# Designing a minibinder for a Meiothermus death-on-curing family toxin

The target is a type II toxin-antitoxin system death-on-curing family toxin from Meiothermus sp.

Target sequence: MPSPNSKEKYWYRYRGYQYPTVAYVEILHEAVIKEAGGLPGIKDQGLLDSAMHAPVRAVGGEDLYPTFFAKVAALGYFIARNHPFADGNKRTSFAVMADVLEKNGYYLQWEVSTATLIMPLLAAGHLEISGLRFALLHGCDLDTADDSL

Starting binder sequence: MSEDYEKLVELIREFVESKDPEVLEEIIEQLKKIKRDTDDDEDSDILQKFIDFFENLKNKLKKKDKKSDLKKYAQNAKVFIGYFDGKAEINR

In silico complex, binder last:
């Protein structure tokens, strides 16, 4: 079964979409720190592994996050919320969501002012996964009906 | 409080459809109303950030010579409907 800890490169396929591996997000975080500054490194490997498993997390045989945009939202939510990295968790969360969307043919078009409001709300726990999913869909010029599967 | 957030969501949906700057002013006033009625300092600070966001959006609308950016501004307002729906549910 493909998983975020697989040895296969930086992306794995699950239910018709591609999702990043732990190795990919570690490289992305290094780039974020080099560009924006802050302390490098993983603060909590367990939290990082848990966040990266969100797309494939299932309970009773049913995905916990059933749609593509819900899975992307869960990835970003847990990175921003649980702080698996020493610094740069918000920037890494934004970057990984944008990269996953782009990898799968979507382009996140949030204005800077929108992103600057969303990401602190997300990190502080004031924006839940369902609200973030909604924001991602509309940031890609889509509606909730477009995320039915 | 639940009704106030429901009204806010209704106003945002109205702005998305109409793209009328007067509705955007109503959004800002509704946010100010909710902020005045809120006892929690963290919630008050968050509401102020939203007031500033929608004030900035209003200012961008007033500075444009053309209405070609109206869809973009409507989408920026629409992004936060999910957040305010959640606030309405929590405050029921």
């Amino acid at each position: 079964m493909p998983s975020p800890n697989s040895k296969e490169k930086y992306w794995y396929r699950y239910r018709g979409y591609q999702y990043p591996t732990v190795a990919y997000v570690e490289i992305l975080h290094e780039a974020v720190i080099k560009e924006a500054g802050g302390l490098p490194g993983i603060k909590d490997q367990g939290l990082l592994d848990s966040a990266m498993h969100a797309p494939v997390r299932a309970v009773g045989g049913e995905d916990l996050y059933p749609t593509f945009f819900a899975k992307v939202a869960a990835l970003g939510y847990f990175i921003a919320r649980n702080h698996p990295f020493a610094d740069g968790n918000k920037r890494t969360s934004f970057a990984v969501m944008a990269d996953v969307l782009e990898k799968n043919g979507y382009y996140l078009q949030w204005e800077v002012s929108t992103a600057t409001l969303i990401m602190p709300l997300l990190a502080a726990g004031h924006l839940e996964i369902s609200g973030l999913r909604f924001a991602l869909l509309h940031g890609c010029d889509l509606d909730t009906a477009d995320d039915s599967l | 409080m639940s009704e106030d957030y429901e009204k806010l969501v209704e106003l945002i949906r109205e702005f998305v459809e109409s793209k009328d700057p007067e509705v955007l002013e109503e959004i800002i006033e509704q946010l100010k109303k909710i902020k005045r009625d809120t006892d929690d300092d963290e919630d008050s600070d968050i509401l102020q950030k939203f007031i500033d966001f929608f004030e900035n959006l209003k200012n961008k609308l007033k500075k444009k010579d053309k209405k070609s950016d109206l869809k973009k501004y409507a989408q920026n307002a629409k992004v936060f409907i999910g957040y305010f729906d959640g606030k309405a549910e929590i405050n029921r």

None of these binders has been made or tested, and all structures and binding outcomes are computed predictions.

## 1. Binder Glu42, Lys78 and Phe80

This mutant changes glutamate 42 to aspartate, lysine 78 to glutamate and phenylalanine 80 to leucine. On helix 3, Glu42 hydrogen-bonds to target His126. On helix 4, Lys78 meets target His138 and Asp143, while Phe80 rests on target Thr114, Leu117 and Ile118.

Think of the trio as a large downgrade to predicted binding. No reliable complex emerges. Charge reversal near Asp143 or shortened side chains could be responsible.

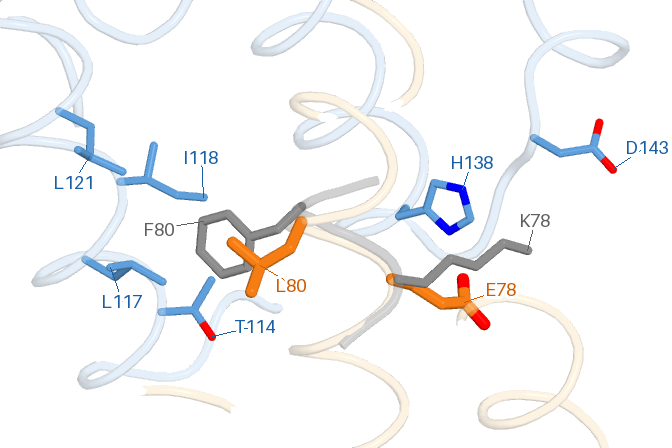
Lysine 78 to glutamate and phenylalanine 80 to leucine near target Thr114, Leu117, Ile118, His138 and Asp143, with old side chains gray, new ones orange and target residues blue. Here and below, any dashes link polar atoms that lie close in one sampled model; only those that persist from model to model count as bonds in the text.

## 2. Binder Phe50

Phenylalanine 50 to tyrosine alters a helix 3 ring lying against target Leu117 and Leu121. The change is worth a look, because it severely impairs predicted binding. The binder finds no convincing placement, probably because these leucines offer the added hydroxyl no hydrogen-bond partner.

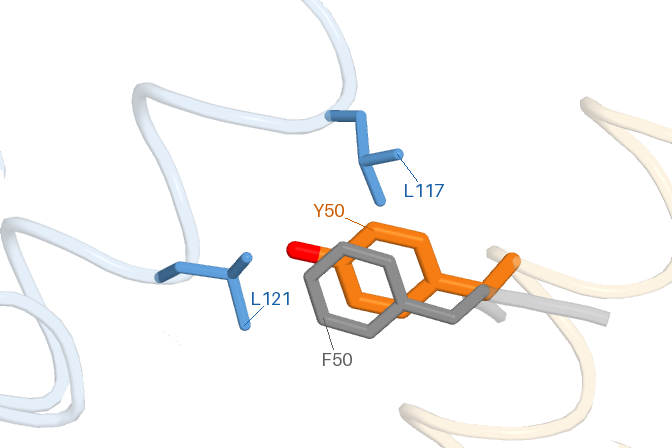
Phenylalanine 50 to tyrosine beside target Leu117 and Leu121.

## 3. Binder Ile90

Isoleucine 90 to lysine replaces a helix 4 residue with no lasting target contact. Compared with the running best, it produces tighter predicted binding and is carried forward.

Lys90 also stays clear of the target. Binder Gln75 gains a hydrogen bond to the target's His138 backbone, while binder Val79 loses target Thr114 and Ile118. These contacts do not clearly explain the gain.

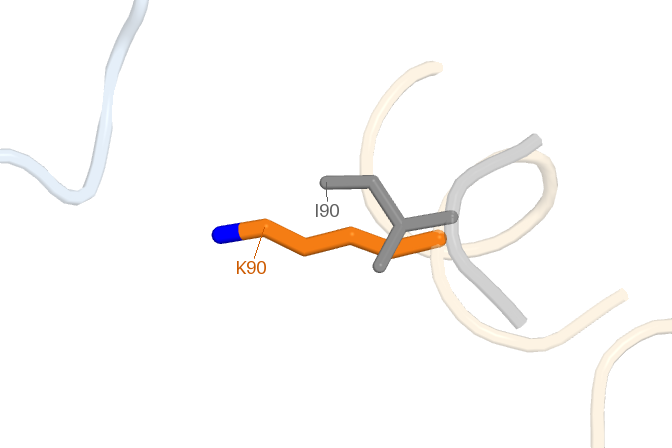
Isoleucine 90 to lysine, with no target residue close enough to draw.

## 4. Binder Phe53, Lys71 and Asn76

The changes are phenylalanine 53 to tryptophan, lysine 71 to arginine and asparagine 76 to leucine. Phe53, on helix 3, covers target Ser113, Thr114 and Leu117. On helix 4, Lys71 pairs with target Asp141, and Asn76 hydrogen-bonds to target Glu111 and Thr114.

The predicted outcome for binding is essentially no change, so the running best stays. The binder shifts: Trp53 adds a hydrogen bond to target Thr114, Leu76 moves to target Ala135 and His138, and Arg71 disengages. Binder Asn56 and Lys60 reach target Glu111, but binder Glu42 releases target His126. Gains and losses may cancel.

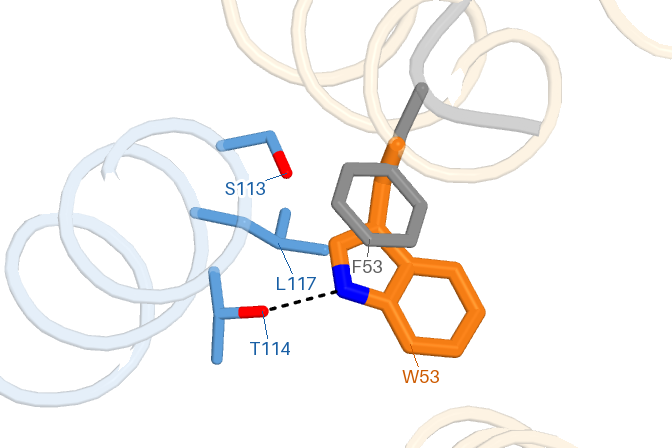
Phenylalanine 53 to tryptophan beside target Ser113, Thr114 and Leu117.

## 5. Binder Tyr83

Tyrosine 83 to asparagine replaces a helix 4 ring resting on target His126 and Leu127. This mutant's affinity is estimated to be far lower than that of the running best. Its bound position is uncertain, and a small polar amide probably cannot replace the ring's broad packing surface.

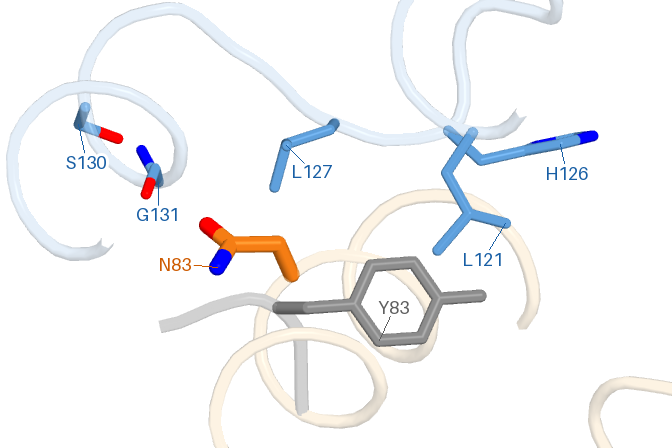
Tyrosine 83 to asparagine near target Leu121, His126 and Leu127.

## 6. Binder Phe50

Phenylalanine 50 to arginine revisits the contact with target Leu117 and Leu121. Think of it as a major downgrade to expected binding. No dependable complex forms, likely because burying a charge against leucines is costly.

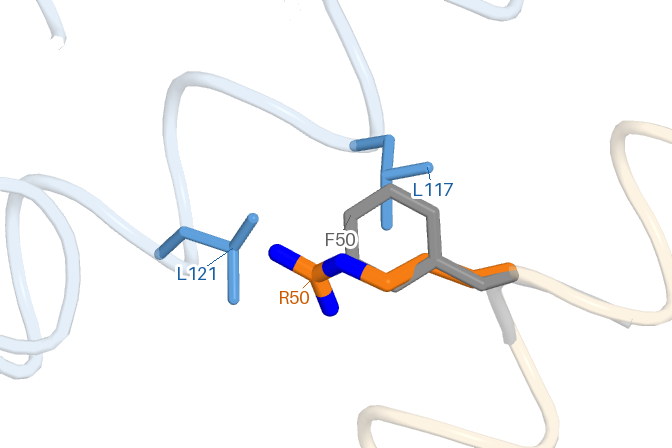
Phenylalanine 50 to arginine, overlaid on the earlier design's pose, beside target Leu117 and Leu121.

## 7. Binder Gln75

Glutamine 75 to arginine alters a helix 4 residue that touches target His138 and hydrogen-bonds to its backbone. The change is worth a look, because it improves predicted binding, making this the running best.

Arg75 lies against target Gln109 and Gly139 and forms a salt bridge with Asp141. Its reach and positive charge appear to suit this acidic spot, even though binder Lys71 and Lys72 lose their salt bridges.

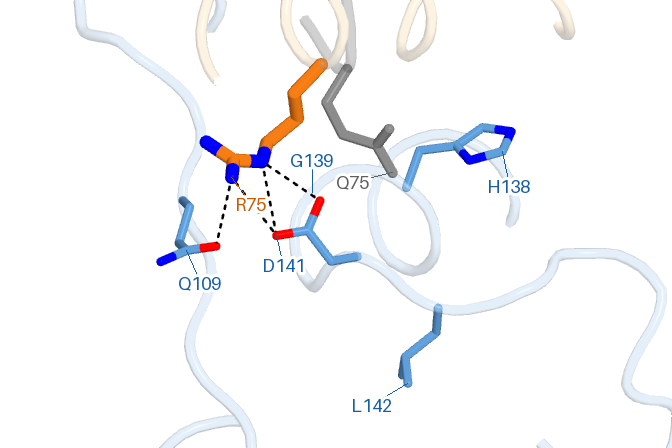
Glutamine 75 to arginine near target Gln109, His138, Gly139 and Asp141.

## 8. Binder Asn76 and Asp85

This mutant combines asparagine 76 to glutamine with aspartate 85 to leucine, both on helix 4. Asn76 contacts target Glu111 and Thr114, while Asp85 has no stable partner. Against the running best, the pair produces tighter modelled binding, and both changes are kept.

Gln76 retains the hydrogen bond to target Thr114, bonds to the backbone of Gln109 and Glu111, and touches Trp110. Leu85 only grazes target Phe134. The longer amide plausibly reaches the target's loop better, though neither change is tested alone.

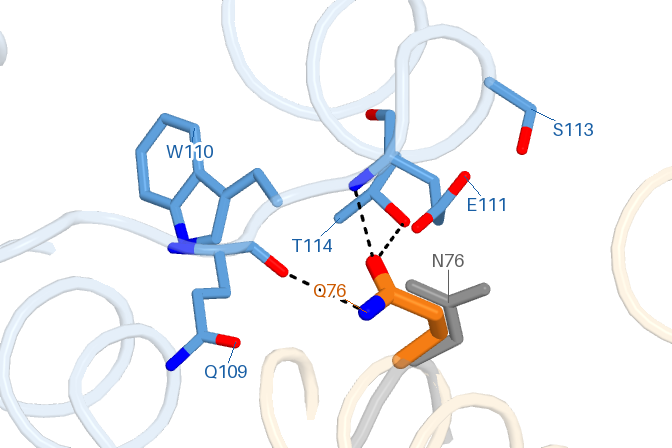
Asparagine 76 to glutamine near target Gln109, Trp110, Glu111 and Thr114.

## 9. Binder Glu42, Phe53 and Lys78

The changes are glutamate 42 to alanine, phenylalanine 53 to tyrosine and lysine 78 to proline. Glu42 bonds to target His126, Phe53 covers target Ser113, Thr114 and Leu117, and Lys78 meets target His138 and Asp141.

The predicted outcome for binding is a steep decline, with no trustworthy placement. Proline may disrupt helix 4, and alanine cannot supply the side-chain hydrogen bond, but their effects cannot be separated.

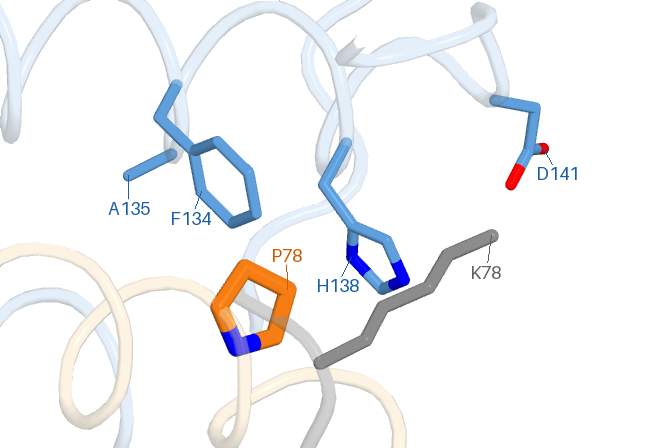
Lysine 78 to proline near target Phe134, Ala135, His138 and Asp141.

## 10. Binder Phe80

Phenylalanine 80 to isoleucine replaces the ring spanning target Thr114, Leu117 and Ile118. The mutant's estimated affinity is much lower than that of the running best.

Ile80 reaches only target Ile118, and binder Phe53 loses target Ser113 and Thr114. A smaller, branched side chain apparently underfills this patch, which may also apply to leucine in mutant 1.

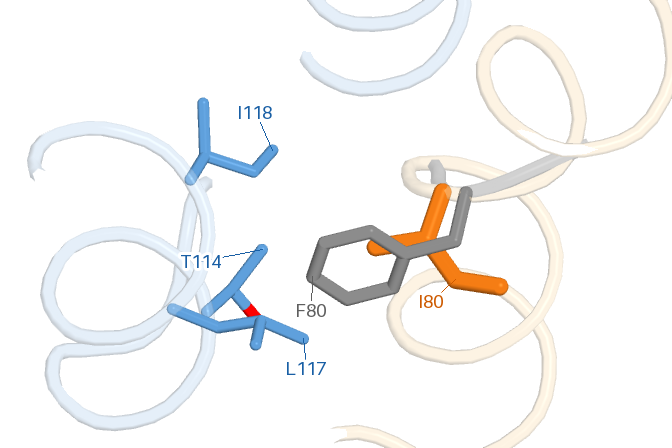
Phenylalanine 80 to isoleucine beside target Thr114, Leu117 and Ile118.

## 11. Binder Phe53

Phenylalanine 53 to tyrosine now appears alone, at the contact with target Ser113, Thr114 and Leu117. Think of it as a downgrade to predicted binding.

Tyr53 keeps those contacts and hydrogen-bonds to target Thr114, but binder Arg75 loses its packing against target Gln109, Gly139 and Asp141. The local gain may come at the expense of fit elsewhere.

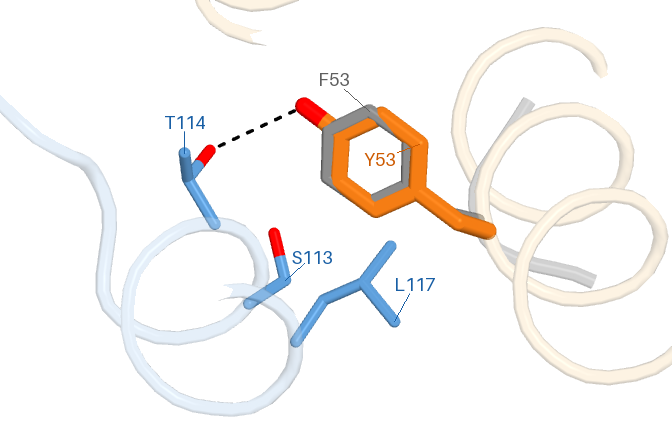
Phenylalanine 53 to tyrosine beside target Ser113, Thr114 and Leu117.

## 12. Binder Glu42, Arg75 and Leu85

This mutant changes glutamate 42 to asparagine, arginine 75 to threonine and leucine 85 to glutamate. Glu42 bonds to target His126, Arg75 pairs with target Asp141, and Leu85 brushes target Phe134. The set is worth a look, because it impairs modelled binding.

Asn42 keeps the hydrogen bond but loses the packing, Thr75 only skims target His138, and Glu85 makes no lasting contact. The missing salt bridge is one likely contributor.

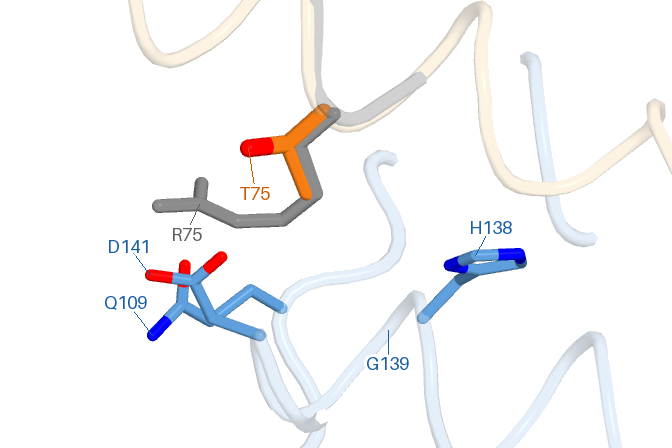
Arginine 75 to threonine near target Gln109, His138, Gly139 and Asp141.

## 13. Binder Phe53, Arg75 and Gly82

Here phenylalanine 53 to glutamine joins arginine 75 to threonine and glycine 82 to leucine. Phe53 covers target Ser113, Thr114 and Leu117, Arg75 pairs with target Asp141, and Gly82 on helix 4 just reaches target Phe134.

Compared with the running best, these changes produce far looser predicted binding. No credible complex results. Losing both a ring and a salt bridge could explain this, as could crowding by Leu82.

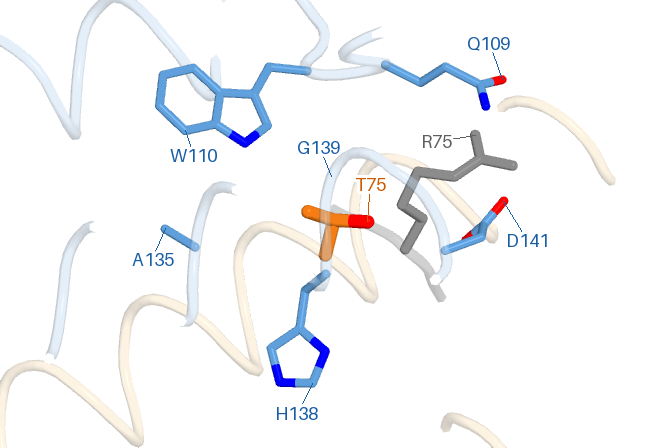
Arginine 75 to threonine, overlaid on the earlier design's pose, near target Gln109, His138, Gly139 and Asp141.

## 14. Binder Phe53, Lys78 and Val79

The changes are phenylalanine 53 to tyrosine, lysine 78 to alanine and valine 79 to alanine. Phe53 covers the patch around target Thr114, and Lys78 meets target His138 and Asp141. Val79, on helix 4, nestles among target Trp110, Thr114, Ile118, Ala135 and His138.

The computed outcome for binding is a sharp decline. Tyr53 again bonds to target Thr114, Ala78 loses the salt bridge, and Ala79 touches only target Ala135. The drop exceeds that for Tyr53 alone, suggesting that one or both alanines add to it.

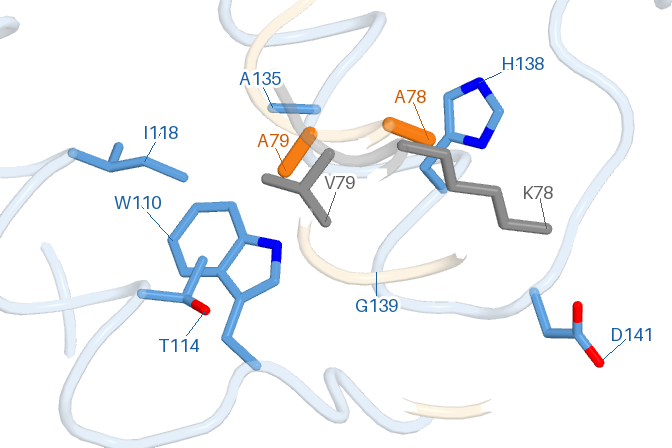
Valine 79 to alanine and lysine 78 to alanine near target Trp110, Ile118, Ala135, His138 and Asp141.

## 15. Binder Tyr83

Tyrosine 83 to tryptophan enlarges a ring that now contacts target Leu121, His126 and Leu127. Affinity is estimated to fall far below that of the running best.

Trp83 trades that packing for a hydrogen bond to the target's His126 backbone, and binder Arg75 loses its salt bridge. Since asparagine also fares poorly, the site seems to favor tyrosine's size and shape.

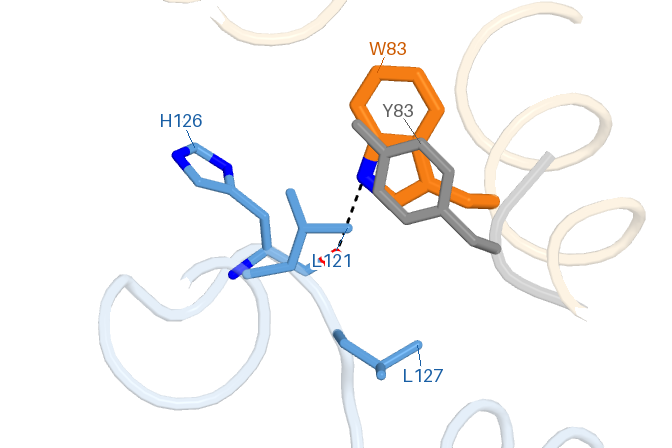
Tyrosine 83 to tryptophan beside target Leu121, His126 and Leu127.

## 16. Binder Gln76 and Lys78

This mutant pairs glutamine 76 to asparagine with lysine 78 to leucine. Gln76 bonds to target Thr114 and the backbone of Gln109 and Glu111, while Lys78 meets target His138 and Asp141. Think of the pair as a large downgrade to predicted binding.

Asn76 keeps only the bond to target Thr114, and Leu78 touches target His138 without a salt bridge. Both losses of polar contact may matter.

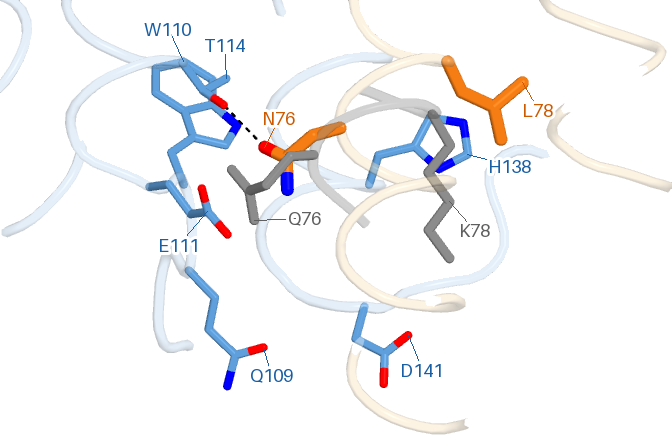
Glutamine 76 to asparagine and lysine 78 to leucine near target Gln109, Glu111, Thr114, His138 and Asp141.

## 17. Binder Ile46 and Phe50

The changes, both on helix 3, are isoleucine 46 to methionine and phenylalanine 50 to glutamate. Ile46 rests on target Leu121 and His126, and Phe50 on target Leu117 and Leu121. The pair is worth a look, because it greatly impairs predicted binding.

The binder's placement becomes unreliable. Glutamate against leucines is the likelier cause, given the other polar replacements at position 50, though methionine is not tested separately.

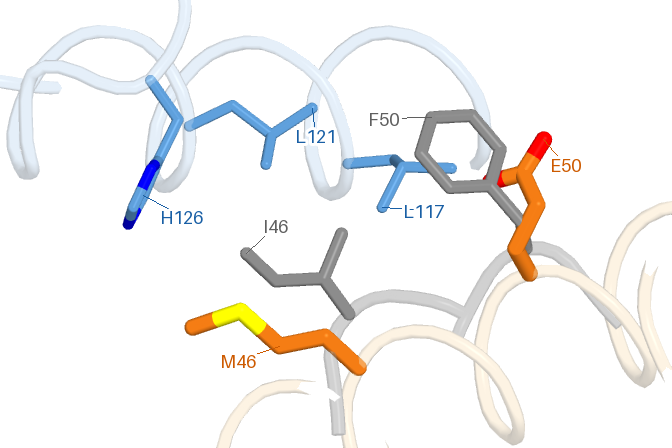
Phenylalanine 50 to glutamate and isoleucine 46 to methionine, overlaid on the earlier design's pose, near target Leu117, Leu121 and His126.

## 18. Binder Asp45, Val79 and Gly86

This mutant changes aspartate 45 to glutamate, valine 79 to isoleucine and glycine 86 to glutamate. Asp45 on helix 3 and Gly86 on helix 4 lack stable target contacts, while Val79 sits among target Trp110, Thr114, Ile118, Ala135 and His138. Against the running best, the changes produce tighter predicted binding, and all are kept.

Glu45 stays unengaged, and Ile79 exchanges target Ile118 for Gly139. Glu86 hydrogen-bonds to target Ser130 and the backbone of Glu128 and Gly131. This new polar anchor and a fuller fit at position 79 may each help.

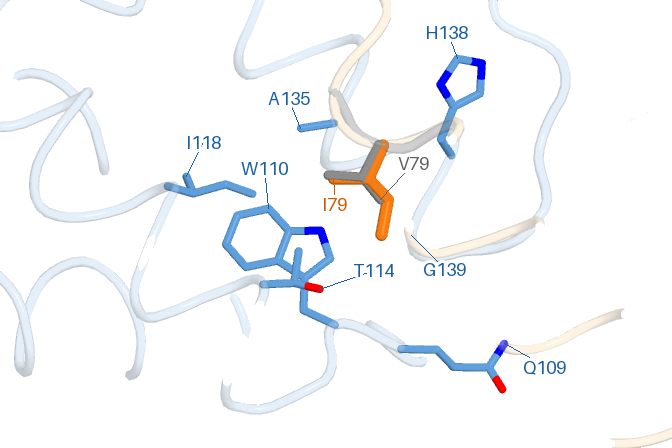
Valine 79 to isoleucine among target Trp110, Thr114, Ile118, Ala135, His138 and Gly139.

## What the predictions favor

Mutant 18 is the best overall, with a confidently modelled interface and far better predicted binding than the start. It carries Glu45, Arg75, Gln76, Ile79, Leu85, Glu86 and Lys90.

Final binder sequence: MSEDYEKLVELIREFVESKDPEVLEEIIEQLKKIKRDTDDDEDSEILQKFIDFFENLKNKLKKKDKKSDLKKYARQAKIFIGYFLEKAEKNR

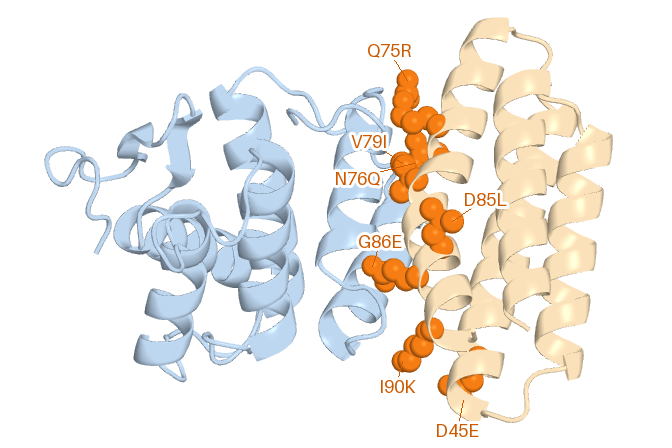
The final complex, with the target pale blue, the binder pale orange and side chains that differ from the start as orange spheres.

The predictions favor a closely fitted, largely aromatic core on binder helices 3 and 4. Phe50, Phe53 and Phe80 converge on target Leu117, while Ile46 and Tyr83 cover target Leu121 and His126. Binder position 79 appears to suit a branched hydrophobic residue near target Trp110 and Ala135.

Around that core, they favor long polar side chains, especially binder Arg75 opposite target Asp141. With evidence only from combined changes, they also support binder Gln76 and Glu86 reaching the target's backbone, and keeping Glu42 and Lys78 against target His126 and His138.

They argue against a hydroxyl or charge at binder position 50, tyrosine at 53, a smaller aliphatic residue at 80, and either asparagine or tryptophan at 83. An added hydrogen bond is not expected to help when it costs packing elsewhere.